Substitutions in an antibody Fv against a bacterial C_GCAxxG_C_C family protein

The target, a C_GCAxxG_C_C family protein from Bacteria, or possibly one domain of it: MTDRVQTAVALRGEKGYNCAQAVLAAYADLFGLDEPTALKIAEGFGTGMGGMGETCGALTAAYMLVGLMNATGSPDKAVRADTYKKVRELTRAFKNETGATLCRELKGEGGRPVVPCPVCIATAARLFEETMNRAGKAAKIKSID

The starting Fv, numbered sequentially along each chain: VH: QVQLQQPGTDLVKPGASVKLSCKASGYTFKVQDLHWVKQRPGQGLEWIGNITLYYGIKNQNEKFKNKATLTVDKSSSTAYMHLSSLTSEDSAVYYCAIQRRGLAYWGQGTTLTVSS VL: DIVMTQSQKFMSTSVGDRVSVTCKASQNIKNNVAWYQQKPGQSPKALIYSASKRYSGVPDRFTGSGSGTDFTLTISDVQSEDLTEYFCEQGYSKTSTFGGGTKLEIK

Predicted complex (target, then binder):
Amino acid sequence: MTDRVQTAVALRGEKGYNCAQAVLAAYADLFGLDEPTALKIAEGFGTGMGGMGETCGALTAAYMLVGLMNATGSPDKAVRADTYKKVRELTRAFKNETGATLCRELKGEGGRPVVPCPVCIATAARLFEETMNRAGKAAKIKSID
Amino acid sequence: QVQLQQPGTDLVKPGASVKLSCKASGYTFKVQDLHWVKQRPGQGLEWIGNITLYYGIKNQNEKFKNKATLTVDKSSSTAYMHLSSLTSEDSAVYYCAIQRRGLAYWGQGTTLTVSS
Amino acid sequence: DIVMTQSQKFMSTSVGDRVSVTCKASQNIKNNVAWYQQKPGQSPKALIYSASKRYSGVPDRFTGSGSGTDFTLTISDVQSEDLTEYFCEQGYSKTSTFGGGTKLEIK
């Protein structure tokens, strides 16, 4: 695991951040987002969006990070299409590796989870890093031309 | 589907170390948790610990913290358990198991005999 | 550590009977119990997860029940192949523990 992936896992296990907070906070500084603000933004996404078992909080935090990396802060159809493409690719990879995107399916019914929360956090964080690294390489290639 | 391949037996001398292996195949998802369980002859089951096959994230029974070291080779989907400073108390069958809620899939176990 | 206690090490029963194996947790573990069957010389076989859910291929004569601290594995219409050993296991904490086991014997 990379240093930031390890940080995301530790934030959940040692500081009591929810899965969304753990992932968002681990990368927030790269985008000029202070940690208290990151925790506030991500608060409602824990346990599958307010405890409803919907989309995994670690995964939704990865979506927030893709937005922070890729969007301009103004509506732009081409940028939005590219952001959505990155989100879809990240989601497909997450589902392929874990088997689900919904918190209730990742935890399953009663008892021991199907995929433990630290593993979901590590996977979402790693997949965001891979998305970011590909985006950096693409930008570098364009600047050469 | 899920298959766990363990060596059948291992014979070692007291004071030595051994590295037990468990090769996992046929599972659908990369991020499976693998567990190790000890069973002495005529005794019950004793949980040693678990490890995530891809990430190496682990939890371990405190009783085994200085006895057993869990590692994984993700490229071969093989989990390892290193047992150190072997005594006759370490003579047991050692199982690996894949978690699907409970411990859904079990290897055949490795029978470790520690004998002079 | 969460202690799982199977107070009966041995139980006698007959083919066709109904028998209940009990397991008590040292603290509230909600429904975080699994049950395993182990025949002599074989690996454990998973029967029940989440206190009451059967794994695929497990006969419906095996029924799990209970919550909190008291859990039961019930075998209805006991078959000769069921006369073997049963273990409970908690998965509530990051670390797991097994009960001491209960061996069903012919009466």

All structures and binding outcomes here were predicted by computation, and none came from an experiment.

Candidate 1. The variant carrying VH K30->R and VH R101->M was scored against the starting design, and the predicted verdict was detrimental. VH K30, in CDR-H1, had formed a salt bridge with target E97 while lying near the like-charged target R126. VH R101, in CDR-H3, had hydrogen-bonded to the backbone of target E109 and rested against target V114. Methionine lacks arginine's side-chain hydrogen-bond donors, but the variant could not be placed reliably, and neither substitution was tested alone. The starting design remained the incumbent, the best so far.

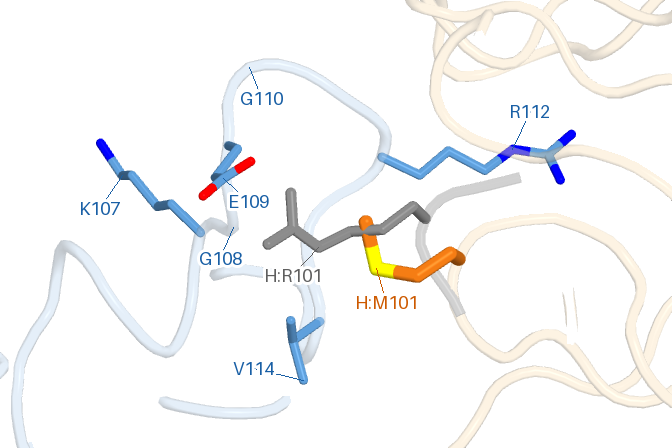
VH R101->M is shown near target E109, R112 and V114, with the old side chain gray, the new one orange and target residues blue. In every panel, a dashed line is a polar contact in that particular model; a bond that most other predictions lack is treated as absent in the text.

Candidate 2. Following VH Y55->T, the complex showed impaired predicted binding. This CDR-H2 tyrosine had lain against target M1, V119, A122 and T123, a mostly helical patch, and hydrogen-bonded to target T123 and R126. Threonine kept a hydroxyl but was probably too short to cover that surface or reach those partners. No dependable binding geometry emerged, and the tyrosine stayed.

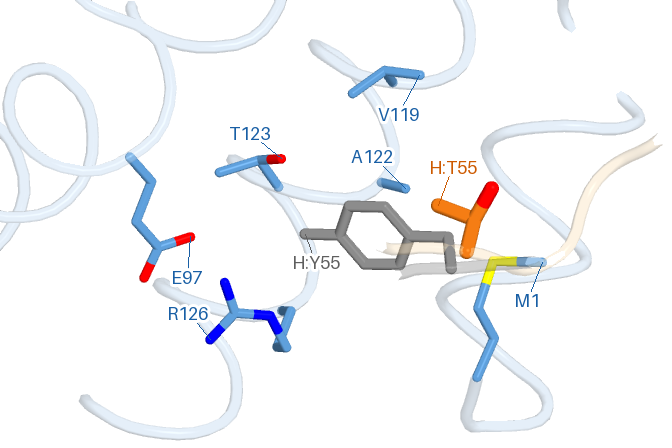
VH Y55->T is laid onto the incumbent's pose beside target M1, V119, A122, T123 and R126.

Candidate 3. Introducing VH Y55->W and VH G102->S decreased the predicted affinity. Tryptophan is aromatic but bulkier than tyrosine and has no hydroxyl, so it may have fitted poorly around target T123. VH G102, in CDR-H3, had only grazed target R112. With the variant's placement uncertain and the substitutions made together, their effects could not be separated. Both were dropped.

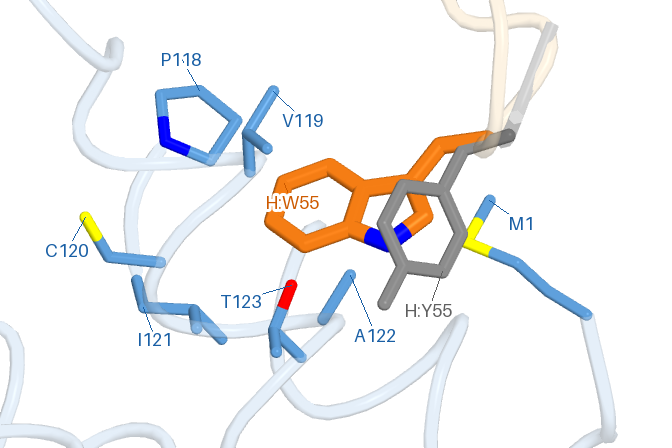
VH Y55->W is superimposed on the incumbent's pose near target M1, V119, A122 and T123.

Candidate 4. Scoring the VH Y54->M and VH Y55->R variant returned a detrimental prediction. VH Y54 had leaned on target R126, to which VH Y55 had hydrogen-bonded. The substitutions removed both rings and put a positive charge where target R126 might repel it. That reading was only an inference, since the model gave no trustworthy arrangement, and the incumbent stood.

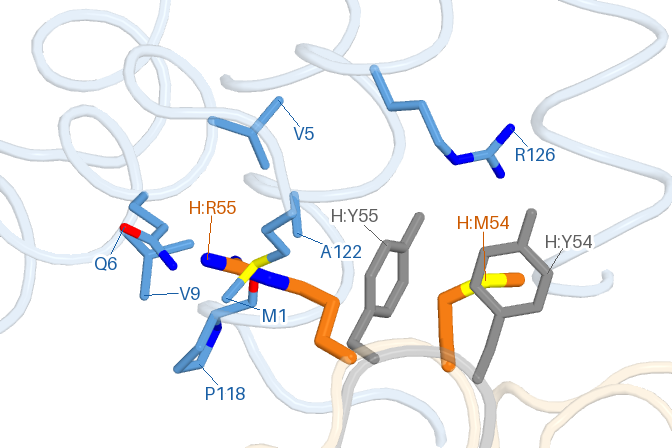
VH Y54->M and VH Y55->R are laid onto the incumbent's pose near target M1, V9, A122 and R126.

Candidate 5. Following VH Y55->F, modelled binding was impaired. Phenylalanine preserved the ring and removed only the hydroxyl, yet the complex could no longer be predicted with confidence. This suggested that the hydrogen bonds to target T123 and R126 mattered, and that ring packing alone was insufficient. VH Y55 was retained.

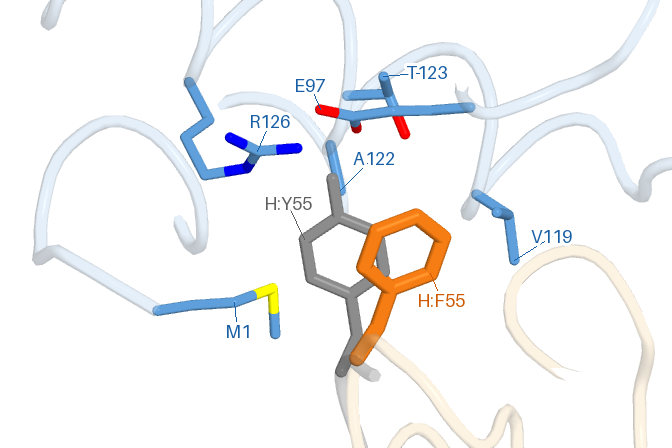
VH Y55->F is overlaid on the incumbent's pose beside target V119, A122, T123 and R126.

Candidate 6. Introducing VH D33->Y and VH R101->V lowered the computed affinity. VH D33, in CDR-H1, had sat against target P116, where a large ring might have been crowded. Valine's side chain could not reproduce the hydrogen bond from VH R101 to the backbone of target E109. Either could have contributed, but no reliable structure showed which, and neither was kept.

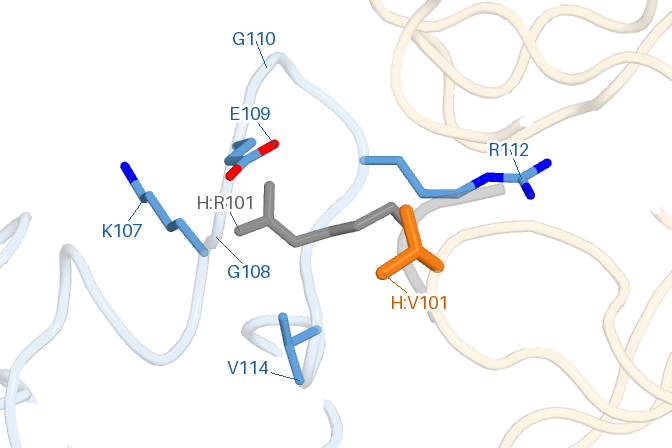
VH R101->V is shown beside target E109, G110, R112 and V114.

Candidate 7. The VH F29->Y and VL G91->L variant was scored, and the predicted verdict was beneficial. VH Y29 kept the old ring's contacts with target T98 and G99 but lost that with E97. In CDR-L3, VL G91 had merely brushed target R112, whereas VL L91 made a backbone-to-backbone hydrogen bond with it, perhaps because replacing glycine restrained the loop. VL S50 gained a hydrogen bond to target E109, as did the VL S93 backbone to target R112. Against this, VH Q99 and VL N32 lost hydrogen bonds to the target backbone at P113 and R112, respectively, and VL E89 lost its salt bridge with target R112. The mixed exchange singled out neither substitution, and both entered the new incumbent.

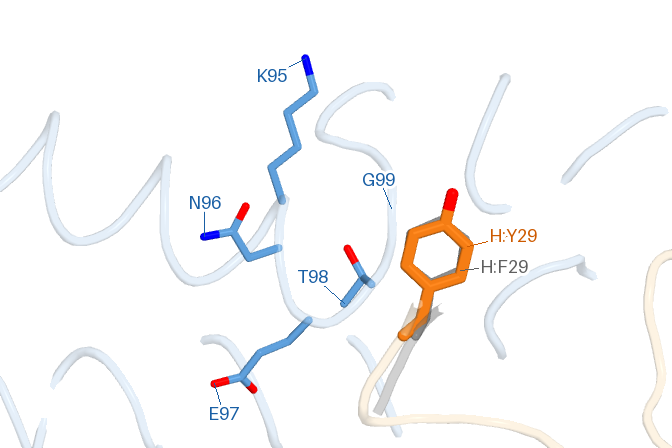
VH F29->Y is shown with target E97, T98 and G99.

Candidate 8. Following VH V31->N and VL T95->V, the complex showed greatly impaired predicted binding. VH V31 had nestled against target T98 and V119, its backbone hydrogen-bonded to that of target E97. VL T95 had made only glancing contact with target R112. A polar asparagine plausibly suited the valine's largely nonpolar niche poorly, though the variant's pose was unresolved and the blame could not be divided. Both were discarded.

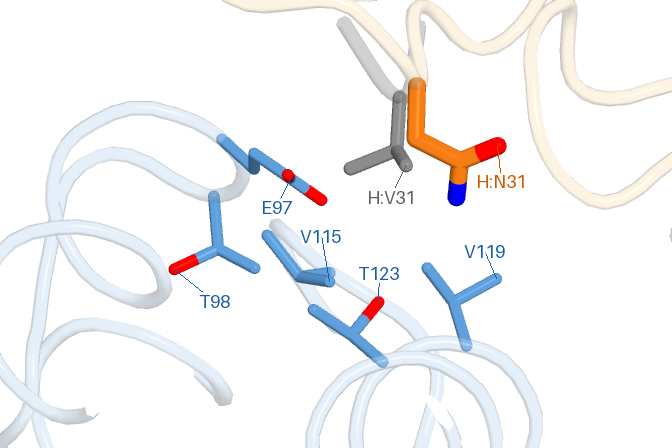
VH V31->N is laid onto the incumbent's pose near target E97, T98 and V119.

Candidate 9. Introducing VH Y54->F and VH G102->I greatly increased the predicted affinity. VH F54 lay against target R126 as the tyrosine had, so this hydroxyl appeared dispensable. VH position 102 had no lasting target contact before or after. Elsewhere, VH Y29 picked up contact with target E97 and VL E89 recovered its salt bridge with target R112, while VL S93 lost its backbone bond to that arginine. Isoleucine may have steadied CDR-H3, but the direct contacts did not explain so large a gain. Both substitutions were carried forward.

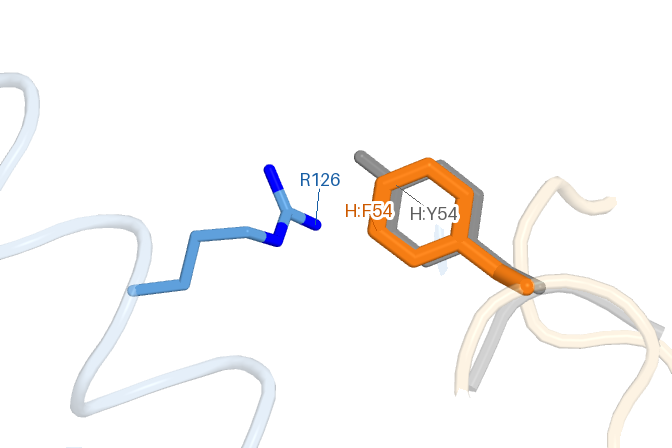
VH Y54->F is shown beside target R126.

Candidate 10. Scoring the VL S96->G variant gave a beneficial prediction. Both serine and glycine only skimmed target R112, but the backbone of neighbouring VL T95 gained a hydrogen bond to it. Glycine's conformational freedom may have let CDR-L3 turn its backbone toward the arginine. This candidate became the incumbent.

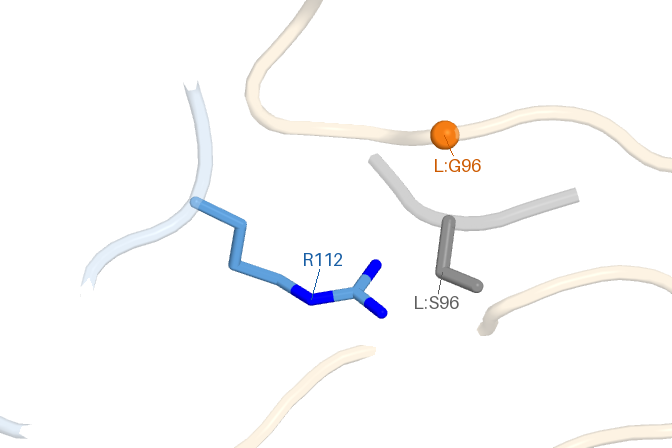
VL S96->G is shown near target R112.

Candidate 11. Following VH D33->L and VL S50->K, computed binding was severely impaired. VH L33 still met target P116, and VL K50, in CDR-L2, replaced a hydrogen bond to target E109 with a salt bridge. However, target R112 lost its hydrogen bonds with VH Q99 and the VL T95 backbone. The new charge pair apparently did not offset costs elsewhere, which may have included the loss of polarity at VH position 33. The incumbent was kept.

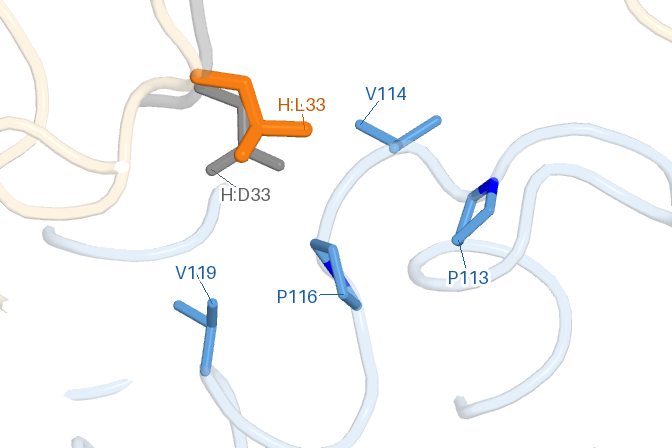
VH D33->L is shown with target P113, V114, P116 and V119.

Candidate 12. Introducing VH L34->I left the predicted affinity essentially unchanged. Neither side chain at this CDR-H1 position held a persistent contact with the target, so exchanging similar hydrophobic residues presumably altered little. VH L34 stayed.

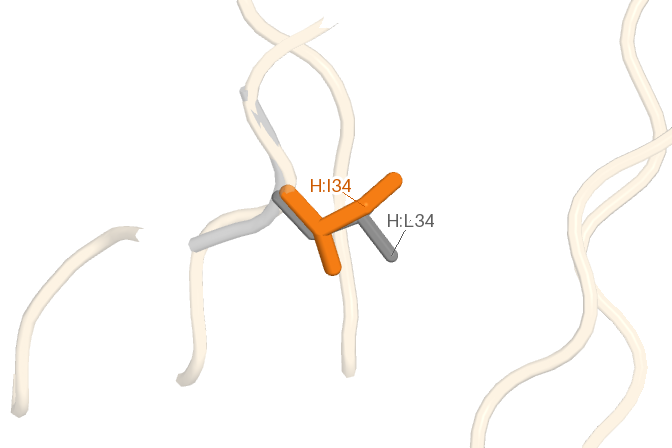
VH L34->I is shown with no target residue near enough to draw.

Candidate 13. The variant combining VH D33->T, VH H35->D, VH N50->Q and VH T52->D was scored, and the predicted verdict was beneficial. VH T33 preserved contact with target P116 and added a hydrogen bond to the backbone of target V114. VH D35 formed a salt bridge with target R112, which histidine had simply rested against. VH N50 had scarcely reached target R112, whereas the longer glutamine hydrogen-bonded to the backbone of target P113. VH D52 kept the contact with target V119. Nearby, VH Q99 exchanged its bonds with target R112 for one to the target P113 backbone, and VL T95 lost its bond to that arginine. VH L103 settled against target R112, and VL L91 against target E109. Better polar matching to this target loop was a plausible cause, although no substitution was isolated. All four were adopted.

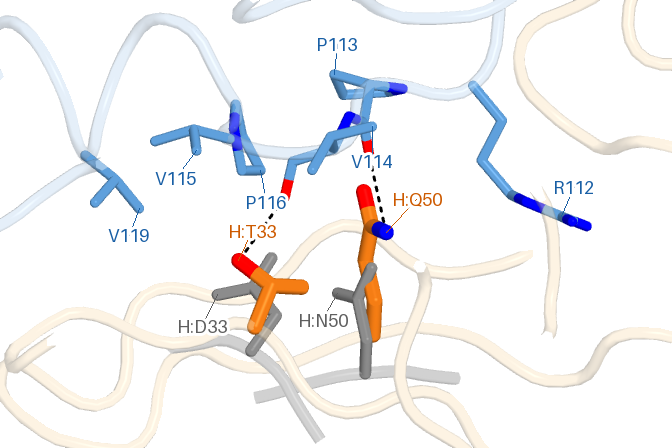
VH D33->T and VH N50->Q are shown beside target R112, P113, V114 and P116.

Candidate 14. Following VH Y55->G and VL T95->R, predicted binding was much weaker. Glycine surrendered the tyrosine's packing and its hydrogen bonds to target T123 and R126. VL R95 made marginal contact with the like-charged target R112, where threonine had made no steady contact. VH Q99 regained a hydrogen bond to target R112, but VH R101 lost a salt bridge with target E109. The missing tyrosine was a likely contributor, given candidates 2 and 5, and neither substitution was retained.

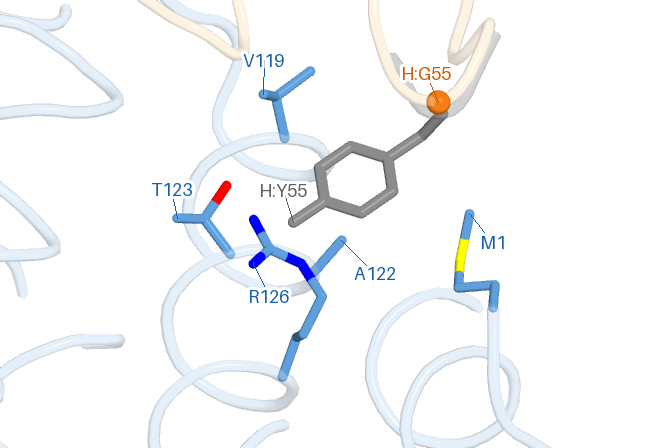
VH Y55->G is shown with target M1, V119, A122, T123 and R126.

Candidate 13 was the overall best, with a confidently modelled interface and far better predicted binding than the start. It carried VH F29->Y, D33->T, H35->D, N50->Q, T52->D, Y54->F and G102->I, together with VL G91->L and S96->G.

Its sequence: VH: QVQLQQPGTDLVKPGASVKLSCKASGYTYKVQTLDWVKQRPGQGLEWIGQIDLFYGIKNQNEKFKNKATLTVDKSSSTAYMHLSSLTSEDSAVYYCAIQRRILAYWGQGTTLTVSS VL: DIVMTQSQKFMSTSVGDRVSVTCKASQNIKNNVAWYQQKPGQSPKALIYSASKRYSGVPDRFTGSGSGTDFTLTISDVQSEDLTEYFCEQLYSKTGTFGGGTKLEIK

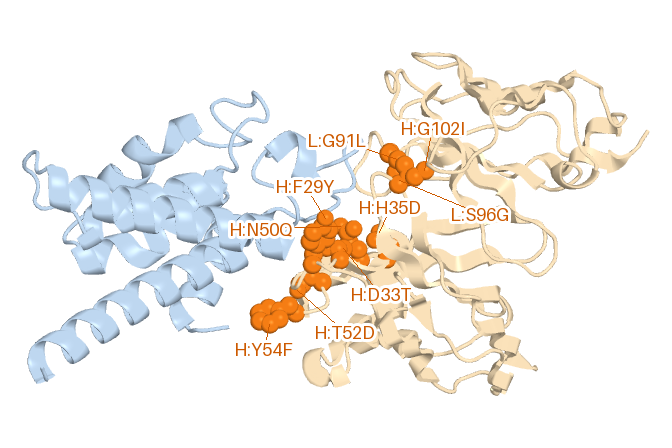
The whole final complex is shown with the target pale blue, the binder pale orange and side chains that differ from the start as orange spheres.

On the target's helical surface, the predictions favored tyrosine at VH 55, with both its ring and its hydroxyl. The best design surrounded it with an aromatic ring at VH 54 against target R126, nonpolar VH V31 and I57 against target V119, and positive VH K30 opposite target E97.

Along the target loop from E109 to P116, they favored complementary charges and hydrogen bonds to the backbone. Acidic VH D35 and VL E89 met target R112, VH R101 and the small, polar VL S50 met target E109, and VH T33, Q50 and Q99 bonded to the loop's backbone. Glycine at VL 96 was favored on its own, whereas the other gains came in combinations.

The predictions argued most clearly against replacing VH Y55, even with phenylalanine. More tentatively, because these substitutions came in pairs, they disfavored asparagine at VH 31, bulky hydrophobic residues at VH 33, nonpolar replacements for VH R101 and lysine at VL 50.